# Designing an antibody Fv against a DUF433 protein

The target is a bacterial DUF433 domain-containing protein.

Target sequence, whose residues are cited without a prefix: MKSNVIISDPQIMGGTPVFKGTRVPMQTLIDYLEAGSTIEEFLEGFPTVDRQQVIDFFEETKERFLANA

Starting Fv, numbered sequentially along its heavy (H:) and light (L:) chains: VH: EVQLVESGGGLVQPGGSLRLSCAASGFAFRFHWMNWVRQAPGKGLEWVGEILNGLRSSTTHYAESVKGRFTISRDDSKNSLYLQMNSLKTEDTAVYYCARNLMEGIKKGDDDDDDDPWGQGTTVTVSS VL: DIVMTQTPLSLSVTPGQPASISCKSSQSLTFALGKTFLNWVLQKPGQSPQRLIYEASNRYSGVPDRFSGSGSGTDFTLKISRVEAEDVGVYYCMQYSNKATFGQGTKLEIK

A model of the two together, with the target as the first chain:
Amino acid sequence: MKSNVIISDPQIMGGTPVFKGTRVPMQTLIDYLEAGSTIEEFLEGFPTVDRQQVIDFFEETKERFLANA
Amino acid sequence: EVQLVESGGGLVQPGGSLRLSCAASGFAFRFHWMNWVRQAPGKGLEWVGEILNGLRSSTTHYAESVKGRFTISRDDSKNSLYLQMNSLKTEDTAVYYCARNLMEGIKKGDDDDDDDPWGQGTTVTVSS
Amino acid sequence: DIVMTQTPLSLSVTPGQPASISCKSSQSLTFALGKTFLNWVLQKPGQSPQRLIYEASNRYSGVPDRFSGSGSGTDFTLKISRVEAEDVGVYYCMQYSNKATFGQGTKLEIK
Repeated sequence: MKSNVIISDPQIMGGTPVFKGTRVPMQTLIDYLEAGSTIEEFLEGFPTVDRQQVIDFFEETKERFLANA
Repeated sequence: EVQLVESGGGLVQPGGSLRLSCAASGFAFRFHWMNWVRQAPGKGLEWVGEILNGLRSSTTHYAESVKGRFTISRDDSKNSLYLQMNSLKTEDTAVYYCARNLMEGIKKGDDDDDDDPWGQGTTVTVSS
Repeated sequence: DIVMTQTPLSLSVTPGQPASISCKSSQSLTFALGKTFLNWVLQKPGQSPQRLIYEASNRYSGVPDRFSGSGSGTDFTLKISRVEAEDVGVYYCMQYSNKATFGQGTKLEIK
């Protein structure tokens, strides 16, 4: 599954899906939100991730769900 | 202000066990990956392992030299990182440091201190 | 594991003169979006390590501008334009793409 914002590279975190150009797992964003934290707190703690990458992640996720509607 | 304080070091015989602690403050500990790094006397820095964050359990990775003998854990309610060291060997003698986000860049911002400090270390001596 | 090789392992410099430390990785450290997972760390005598450079070329806050990092791929360099007495210590490069590994360290002394 190709993504413009998430990449799996075996040499980065063992292939864990991360935001492109970072070692920050997609799961880390999900963990923040599930624990009741904010996108702002996530971006503050993980400065290699841009806000636009978070926006693009949600837009991609939305588009994938809508593709079979 | 980010602060990390290691404790629990001491003298132990080969084959023994020891548990190190790292008390964290000044940040939302539960969302940060933590690392242990050690330095044997007169030697360079050696990464020991990392623990990722997680909702119920956290993934750990270890240097090959300690895999199977050391266990990293965390207690997010106490803002604490732990290193359980079993089957200790004389080559495990070192100062042990904890570090936050050893493998991440620095956030830029008006209010940020982008000094992501290491702890001051705790000394483990494995000797008969 | 990615092996990090530093040269020289020891460096003796007259105050005010430049210093250069090389770090070579066994695999490329340049990844998606051109990002490079390489840091430089200094340990002054009797102290905990302190951060100097992240992502090959960016100084941490409070690091004097006489320190600069450069390089990409497998070859990286830390330069000190004018060495001062406070710069003595051991310099380590560190890669962190998967498991972290440090170079052997380069001891900087004043002669």

All structures here are predicted, and all outcomes are computed at the modelled interface rather than measured.

## Trial 1: L:S97E

The substitution L:S97E, in CDR-L3, is strongly disfavored by the calculation. L:Ser97 hydrogen-bonds to the backbone of target Gln11, while its own backbone bonds to the Met13 backbone and to Arg23. The glutamate variant cannot be placed reliably, perhaps because a longer, charged side chain does not fit so close to the target loop. The starting design remains the incumbent.

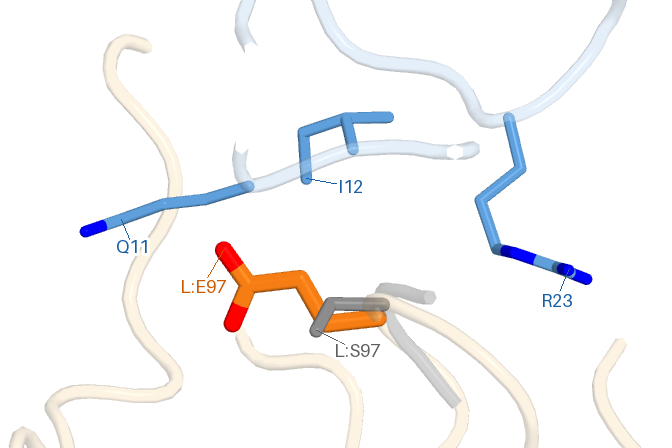
L:S97E near Gln11, Ile12 and Arg23, with the old side chain gray, the new one orange and target residues blue. Each close-up shows one of several predicted models, with close polar atoms joined by dashes; the text follows the consensus of the predictions, so the two can differ.

## Trial 2: H:M103A

In CDR-H3, H:M103A leaves the score essentially unchanged and is not kept. Methionine lies against target Arg23, whereas alanine only grazes Thr48. The methionine contact therefore seems to contribute little.

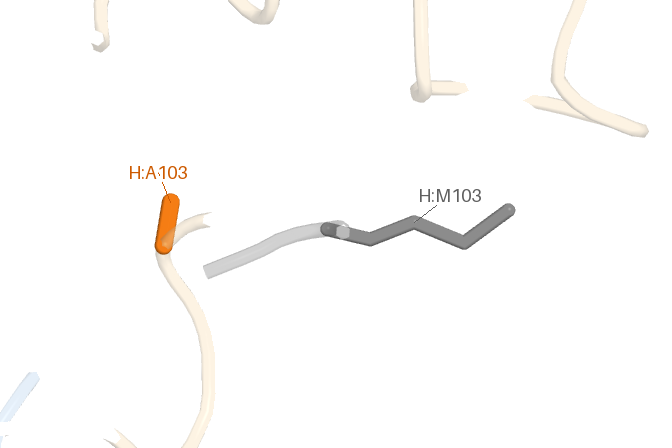
H:M103A, with the old binder laid onto the new pose and no target residue close enough to draw.

## Trial 3: H:N53I and H:G105P

Pairing H:N53I in CDR-H2 with H:G105P in CDR-H3 is computed to be neutral. H:Asn53 only brushes target Thr28, while isoleucine rests against Thr28, Tyr32 and Phe46. Proline firms up the glycine's marginal contact with Thr48. These added contacts bring no evident benefit, and the incumbent stands.

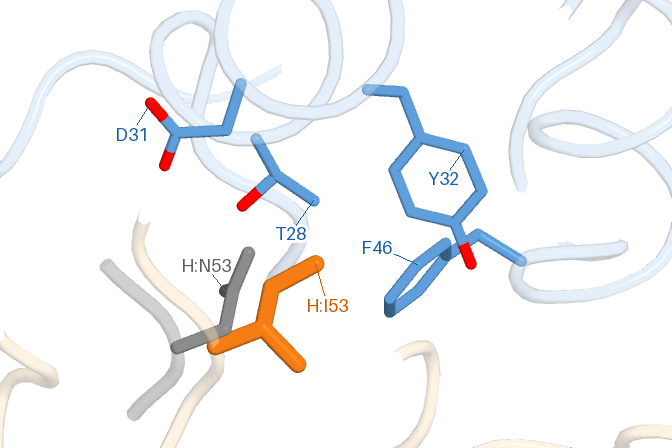
H:N53I among target Thr28, Asp31, Tyr32 and Phe46.

## Trial 4: H:M103F and H:G105P

The combination of H:M103F and H:G105P is superior by the score and becomes the incumbent. Like methionine, H:Phe103 lies against target Arg23, while H:Pro105 only skims Pro47 and Thr48. Nearby, H:Glu104 gains a hydrogen bond to the Thr48 backbone, and H:Lys107 loses contact with Pro47.

An aromatic ring may suit arginine's flat, charged group better than methionine or alanine does, and proline may stiffen the loop. Neither substitution is tested alone, so the gain belongs to the pair.

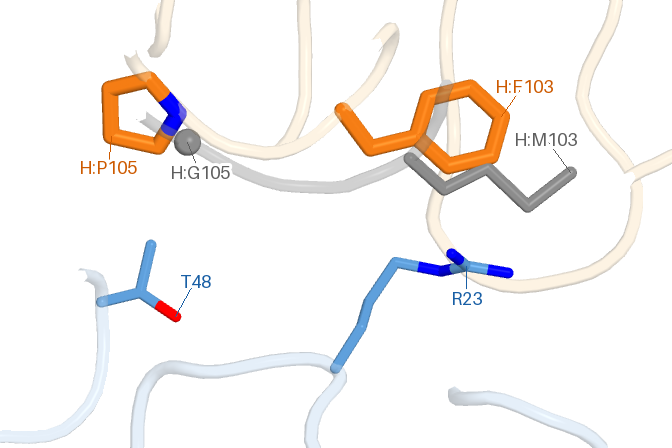
H:M103F and H:G105P with target Arg23 and Thr48.

## Trial 5: L:Q27H

The calculation is indifferent to L:Q27H in CDR-L1, so glutamine stays. Its hydrogen bond to target Gln11 gives way to a glancing histidine contact, which suggests that this bond is dispensable.

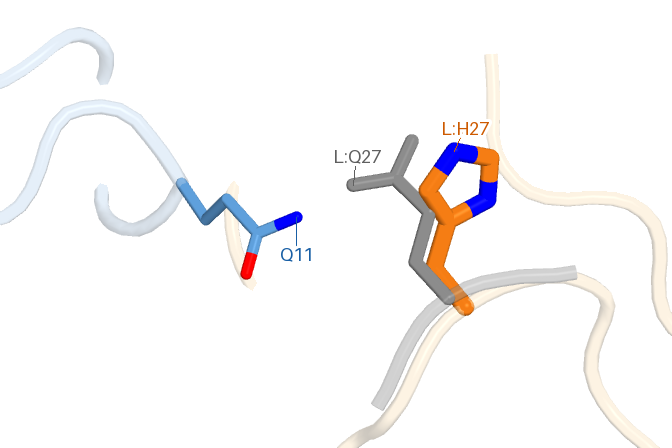
L:Q27H beside target Gln11.

## Trial 6: H:F31L and L:N98Y

Together, H:F31L in CDR-H1 and L:N98Y in CDR-L3 are favored by the calculation, and both are carried forward. In the incumbent, H:Phe31 rests against target Glu41. Leucine keeps that contact and also meets Tyr32, to which its backbone forms a hydrogen bond.

L:Tyr98 trades the asparagine's hydrogen bond to the Gly14 backbone for packing against Gly14, retaining the Met13 contact and the backbone bond to Arg23. A broad ring plausibly suits the backbone that glycine leaves exposed. H:Lys107 also regains Pro47. The two substitutions' contributions cannot be separated here.

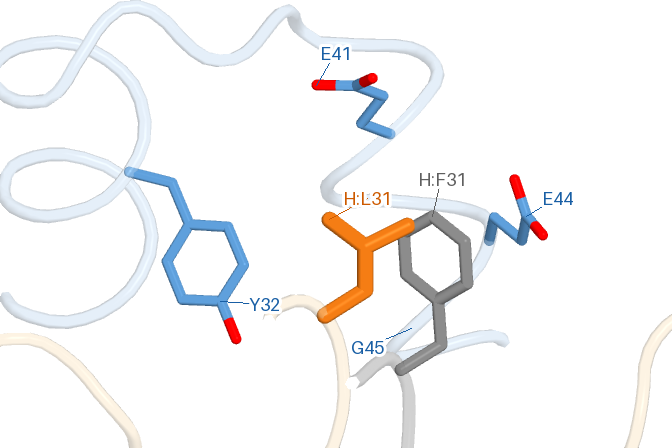
H:F31L near target Tyr32, Glu41, Glu44 and Gly45.

## Trial 7: L:Y98T

L:Y98T is inferior to the incumbent by the score and is dropped. Threonine hydrogen-bonds to the backbone of target Gln11, Met13 and Gly14, and H:Arg56 gains a salt bridge with Asp31. The Met13 packing and Arg23 bond survive, but the packing against Gly14 goes. Covering this loop may be worth more than adding polar bonds, which must repay the cost of displacing water.

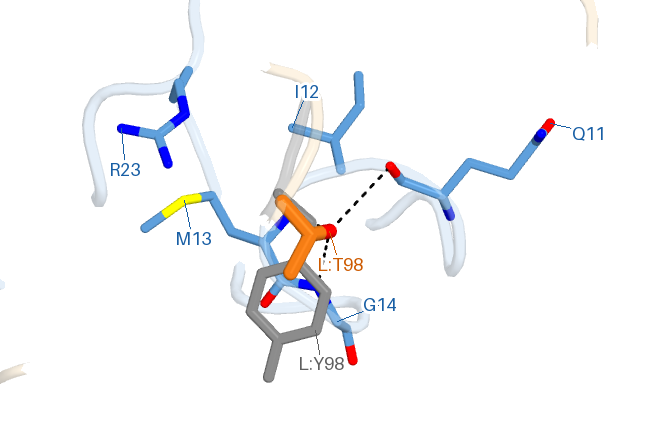
L:Y98T with target Gln11, Ile12, Met13, Gly14 and Arg23.

## Trial 8: H:N53I and H:E104F

Combining H:N53I with H:E104F in CDR-H3 is computed to be favorable, giving a new incumbent. H:Ile53 keeps the asparagine's contact with target Tyr32 and adds Asp31. H:Phe104 gives up the glutamate's hydrogen bonds to Thr48, but still lies against Phe46, Pro47 and Thr48 and now reaches Val24.

Elsewhere, H:Trp33 gains Val24 and H:Lys107 forms a backbone-to-backbone hydrogen bond with Glu44, while H:Leu31 leaves Glu41 and H:Pro105 leaves Pro47 and Thr48. The nonpolar patch of Val24, Phe46 and Pro47 probably suits a ring better than a carboxylate, although the isoleucine may share the credit.

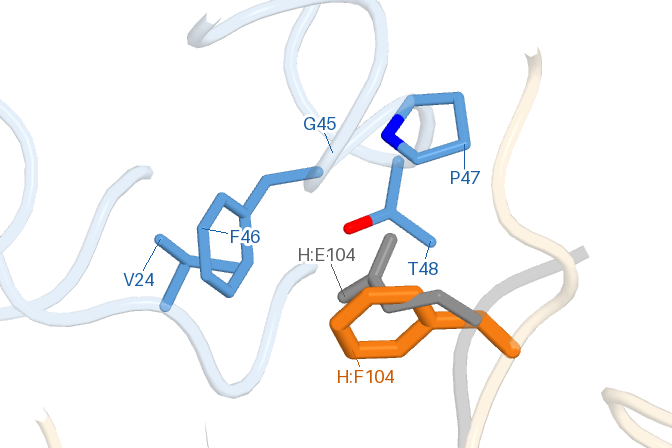
H:E104F among target Val24, Gly45, Phe46, Pro47 and Thr48.

## Trial 9: H:L31F and L:Y98N

Restoring two starting residues with H:L31F and L:Y98N is disfavored by the calculation. H:Phe31 keeps the leucine's interactions with target Tyr32 and Ser37 and adds Ala35. L:Asn98 retains its backbone bond to Arg23 but no longer covers Met13 and Gly14. Contacts also lapse between H:Trp33 and Val24, H:His61 and Met13, and H:Lys107 and Pro47. The result agrees with trial 6, and leucine and tyrosine both stay.

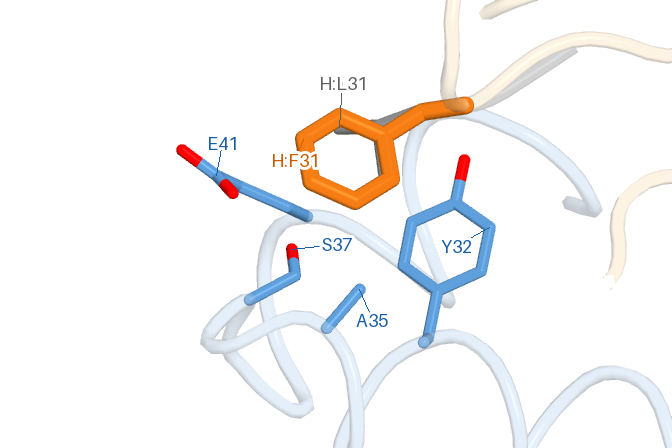
H:L31F near target Tyr32, Ala35, Ser37 and Glu41.

## Trial 10: H:W33F

By the score, H:W33F in CDR-H1 is superior, and it joins the incumbent. Tryptophan contacts target Arg23, Val24, Pro25 and Phe46. Phenylalanine keeps Pro25 and Phe46, releases the others and reaches the helical Thr28. H:Leu55 gains Ala35, while H:His61 loses Met13 and H:Phe104 loses Val24.

This gain can be assigned to a single substitution. One reading is that the smaller ring preserves the nonpolar packing while letting the heavy chain settle better against the helix.

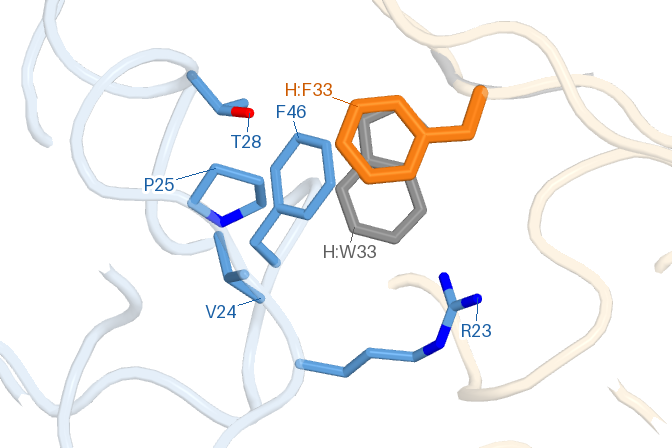
H:W33F with target Arg23, Val24, Pro25, Thr28 and Phe46.

## Trial 11: L:Y96W and L:S97R

The CDR-L3 pair L:Y96W and L:S97R is computed to be highly unfavorable and is discarded. In the incumbent, L:Tyr96 lies against target Arg23 and bonds to it through the backbone, while L:Ser97 bonds to the backbone of Gln11 and Met13. The variant yields no trustworthy binding geometry. As in trial 1, a long, charged residue may crowd the serine's site, though the tryptophan could also be responsible.

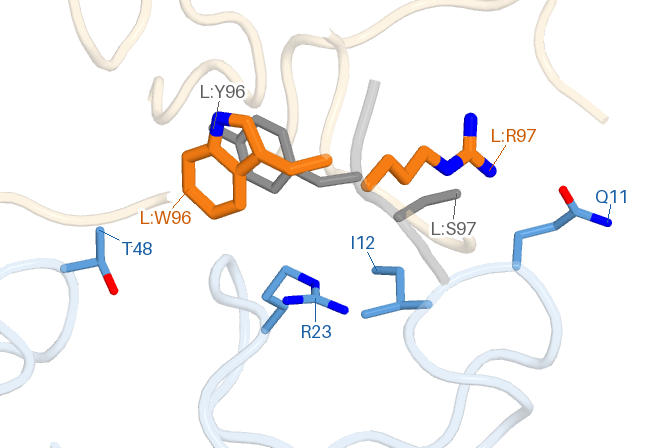
L:Y96W and L:S97R near target Gln11, Ile12, Arg23 and Thr48.

## Trial 12: H:G109S

H:G109S in CDR-H3 scores about level with the incumbent and is not adopted. Neither residue makes a lasting contact with the target, and the loop appears to tolerate a small side chain here.

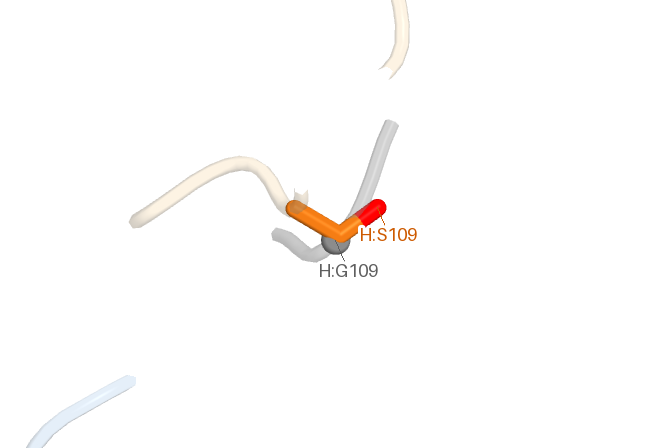
H:G109S, with no target residue near enough to be shown.

## Trial 13: L:F31W

The calculation disfavors L:F31W in CDR-L1, so phenylalanine is retained. L:Phe31 lies across target Gln11 and Ile12, whereas tryptophan keeps only Ile12, and L:Phe37 loses Gly21. The larger ring seems to disturb the fit between CDR-L1 and these target loops.

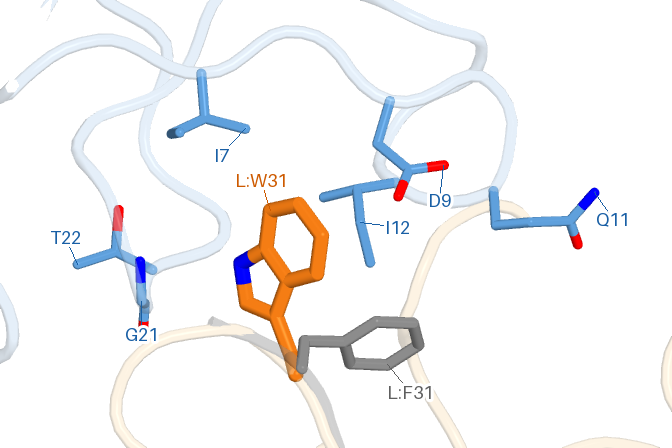
L:F31W among target Ile7, Asp9, Gln11, Ile12, Gly21 and Thr22.

## Trial 14: L:Y98M

With L:Y98M, the design is inferior by the score, and the incumbent holds. Methionine keeps the backbone bond to target Arg23 but contacts Gln11 in place of Met13 and Gly14. A regained backbone bond from L:Ser97 to Arg23 does not compensate. Asparagine, threonine and methionine all lack tyrosine's packing against Gly14, supporting the inference that its broad ring is what matters.

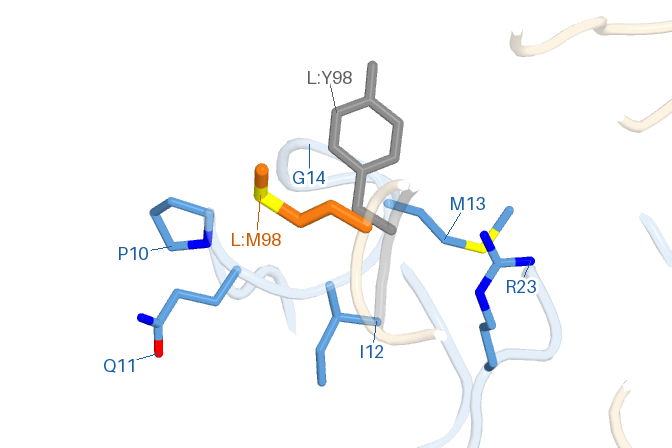
L:Y98M with target Pro10 through Gly14 and Arg23.

## Trial 15: H:F104W and L:F37Y

Introducing H:F104W alongside L:F37Y in CDR-L1 is computed to be unfavorable, and neither is kept. H:Phe104 rests on target Phe46, while tryptophan also reaches Arg23, Val24 and Pro47 and hydrogen-bonds to the Gly45 backbone. L:Tyr37 retains Ile12, Thr22 and Arg23, loses Gly21 and bonds to the Thr22 backbone. The interface looks richer, so the contacts do not explain the decline.

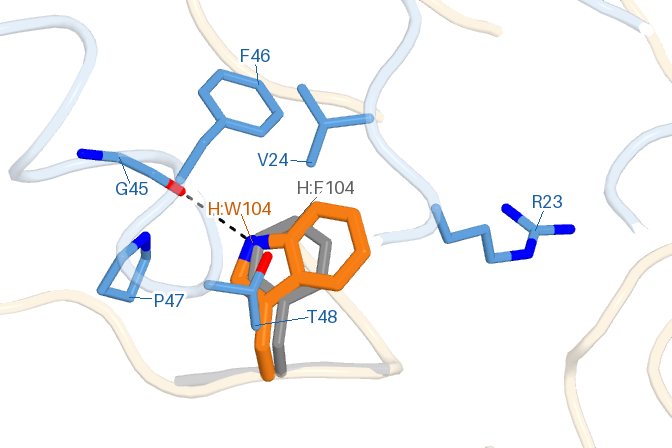
H:F104W among target Arg23, Val24 and Gly45 through Thr48.

## Trial 16: H:R56H

No appreciable change in score follows H:R56H in CDR-H2, and arginine stays. It forms a salt bridge with target Glu34, whereas histidine has no persistent partner. The bridge apparently adds little, as is common for charge pairs that compete with water.

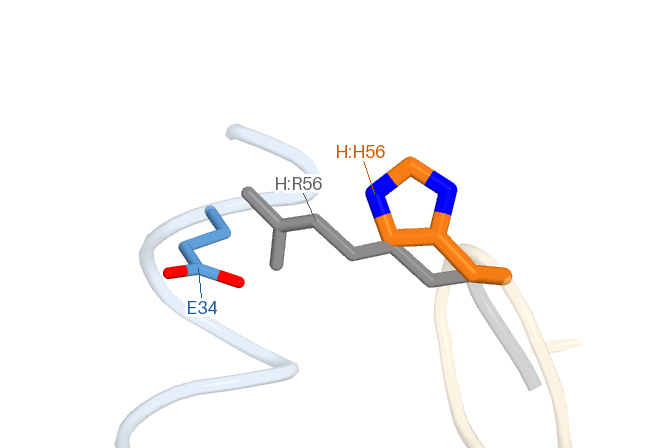
H:R56H beside target Glu34.

## Trial 17: H:R30I and L:A32L

The design carrying H:R30I in CDR-H1 and L:A32L in CDR-L1 is far inferior by the score and is set aside. H:Arg30 only grazes target Ala35, and isoleucine makes no consistent contact. L:Leu32 keeps the alanine's contact with Lys20 and adds Ile7. Crowding by leucine or loss of the arginine's charge might matter, but the contacts do not account for so large a drop.

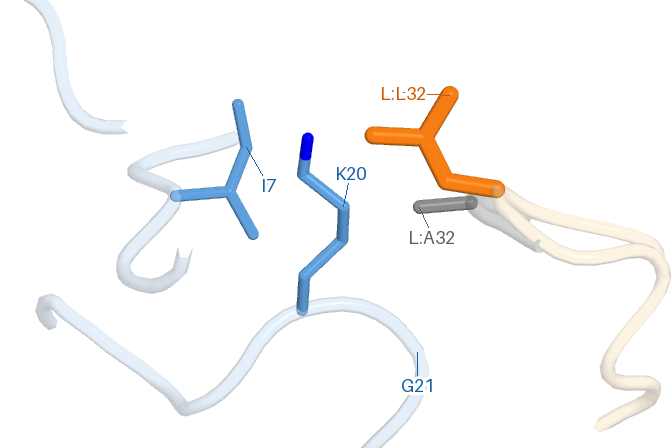
L:A32L near target Ile7, Lys20 and Gly21.

## Trial 18: H:R30I and L:F31M

H:R30I paired with L:F31M is disfavored by the calculation, leaving the incumbent in place. H:Ile30 again loses the faint contact with target Ala35, while L:Met31 meets Gln11 and Ile12 as phenylalanine does. The L:Ser28 backbone gains a hydrogen bond to Gln11 as L:Gln27 loses its own, and L:Phe37 leaves Gly21.

That last loss also accompanies L:F31W, hinting that L:Phe31 helps position its loop. However, both designs with H:R30I decline, so either substitution could be responsible.

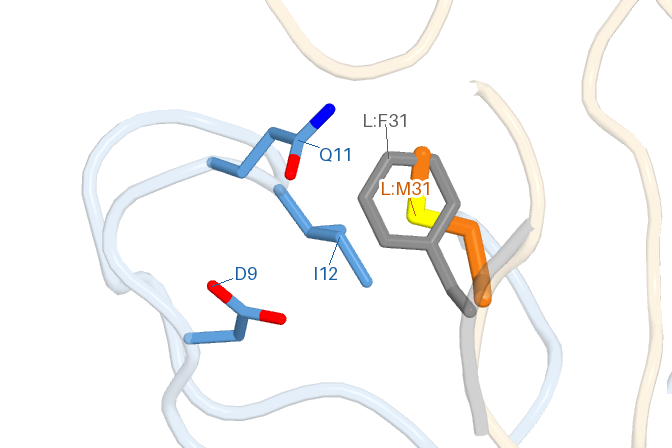
L:F31M with target Asp9, Gln11 and Ile12.

## The final design

The best design is the incumbent from trial 10, which is far superior to the start by the score and has a confidently predicted interface. It carries H:F31L, H:W33F, H:N53I, H:M103F, H:E104F, H:G105P and L:N98Y.

Final sequence: VH: EVQLVESGGGLVQPGGSLRLSCAASGFAFRLHFMNWVRQAPGKGLEWVGEILIGLRSSTTHYAESVKGRFTISRDDSKNSLYLQMNSLKTEDTAVYYCARNLFFPIKKGDDDDDDDPWGQGTTVTVSS VL: DIVMTQTPLSLSVTPGQPASISCKSSQSLTFALGKTFLNWVLQKPGQSPQRLIYEASNRYSGVPDRFSGSGSGTDFTLKISRVEAEDVGVYYCMQYSYKATFGQGTKLEIK

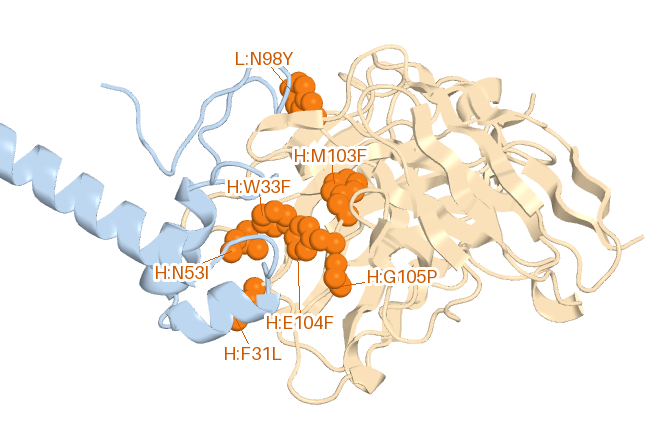
The whole final complex, with the target pale blue, the binder pale orange and side chains that differ from the start as orange spheres.

## What this target wants from a binder

On the heavy chain, the predictions favor nonpolar side chains of moderate size. H:Phe33 covers target Pro25, Thr28 and Phe46, H:Phe104 also meets Phe46, and H:Leu31 and H:Ile53 lie against Tyr32. Of these, only H:Phe33 is supported by a single substitution. Target Arg23 is surrounded by the aromatic H:Phe103, L:Phe37 and L:Tyr96, with H:Glu50 supplying a salt bridge.

Along the target loop from Gln11 to Gly14, the predictions favor the small, hydrogen-bonding L:Ser97, the ring of L:Tyr98 over Met13 and Gly14, and L:Phe31 against Gln11 and Ile12.

They argue against long, charged replacements for L:Ser97, nonaromatic replacements for L:Tyr98, and tryptophan in place of H:Phe33 or L:Phe31. H:F104W, L:F37Y, H:R30I, L:A32L and L:F31M warrant caution, though they are tested only in pairs. Overall, predicted binding appears to depend more on well-fitted packing than on extra hydrogen bonds or salt bridges.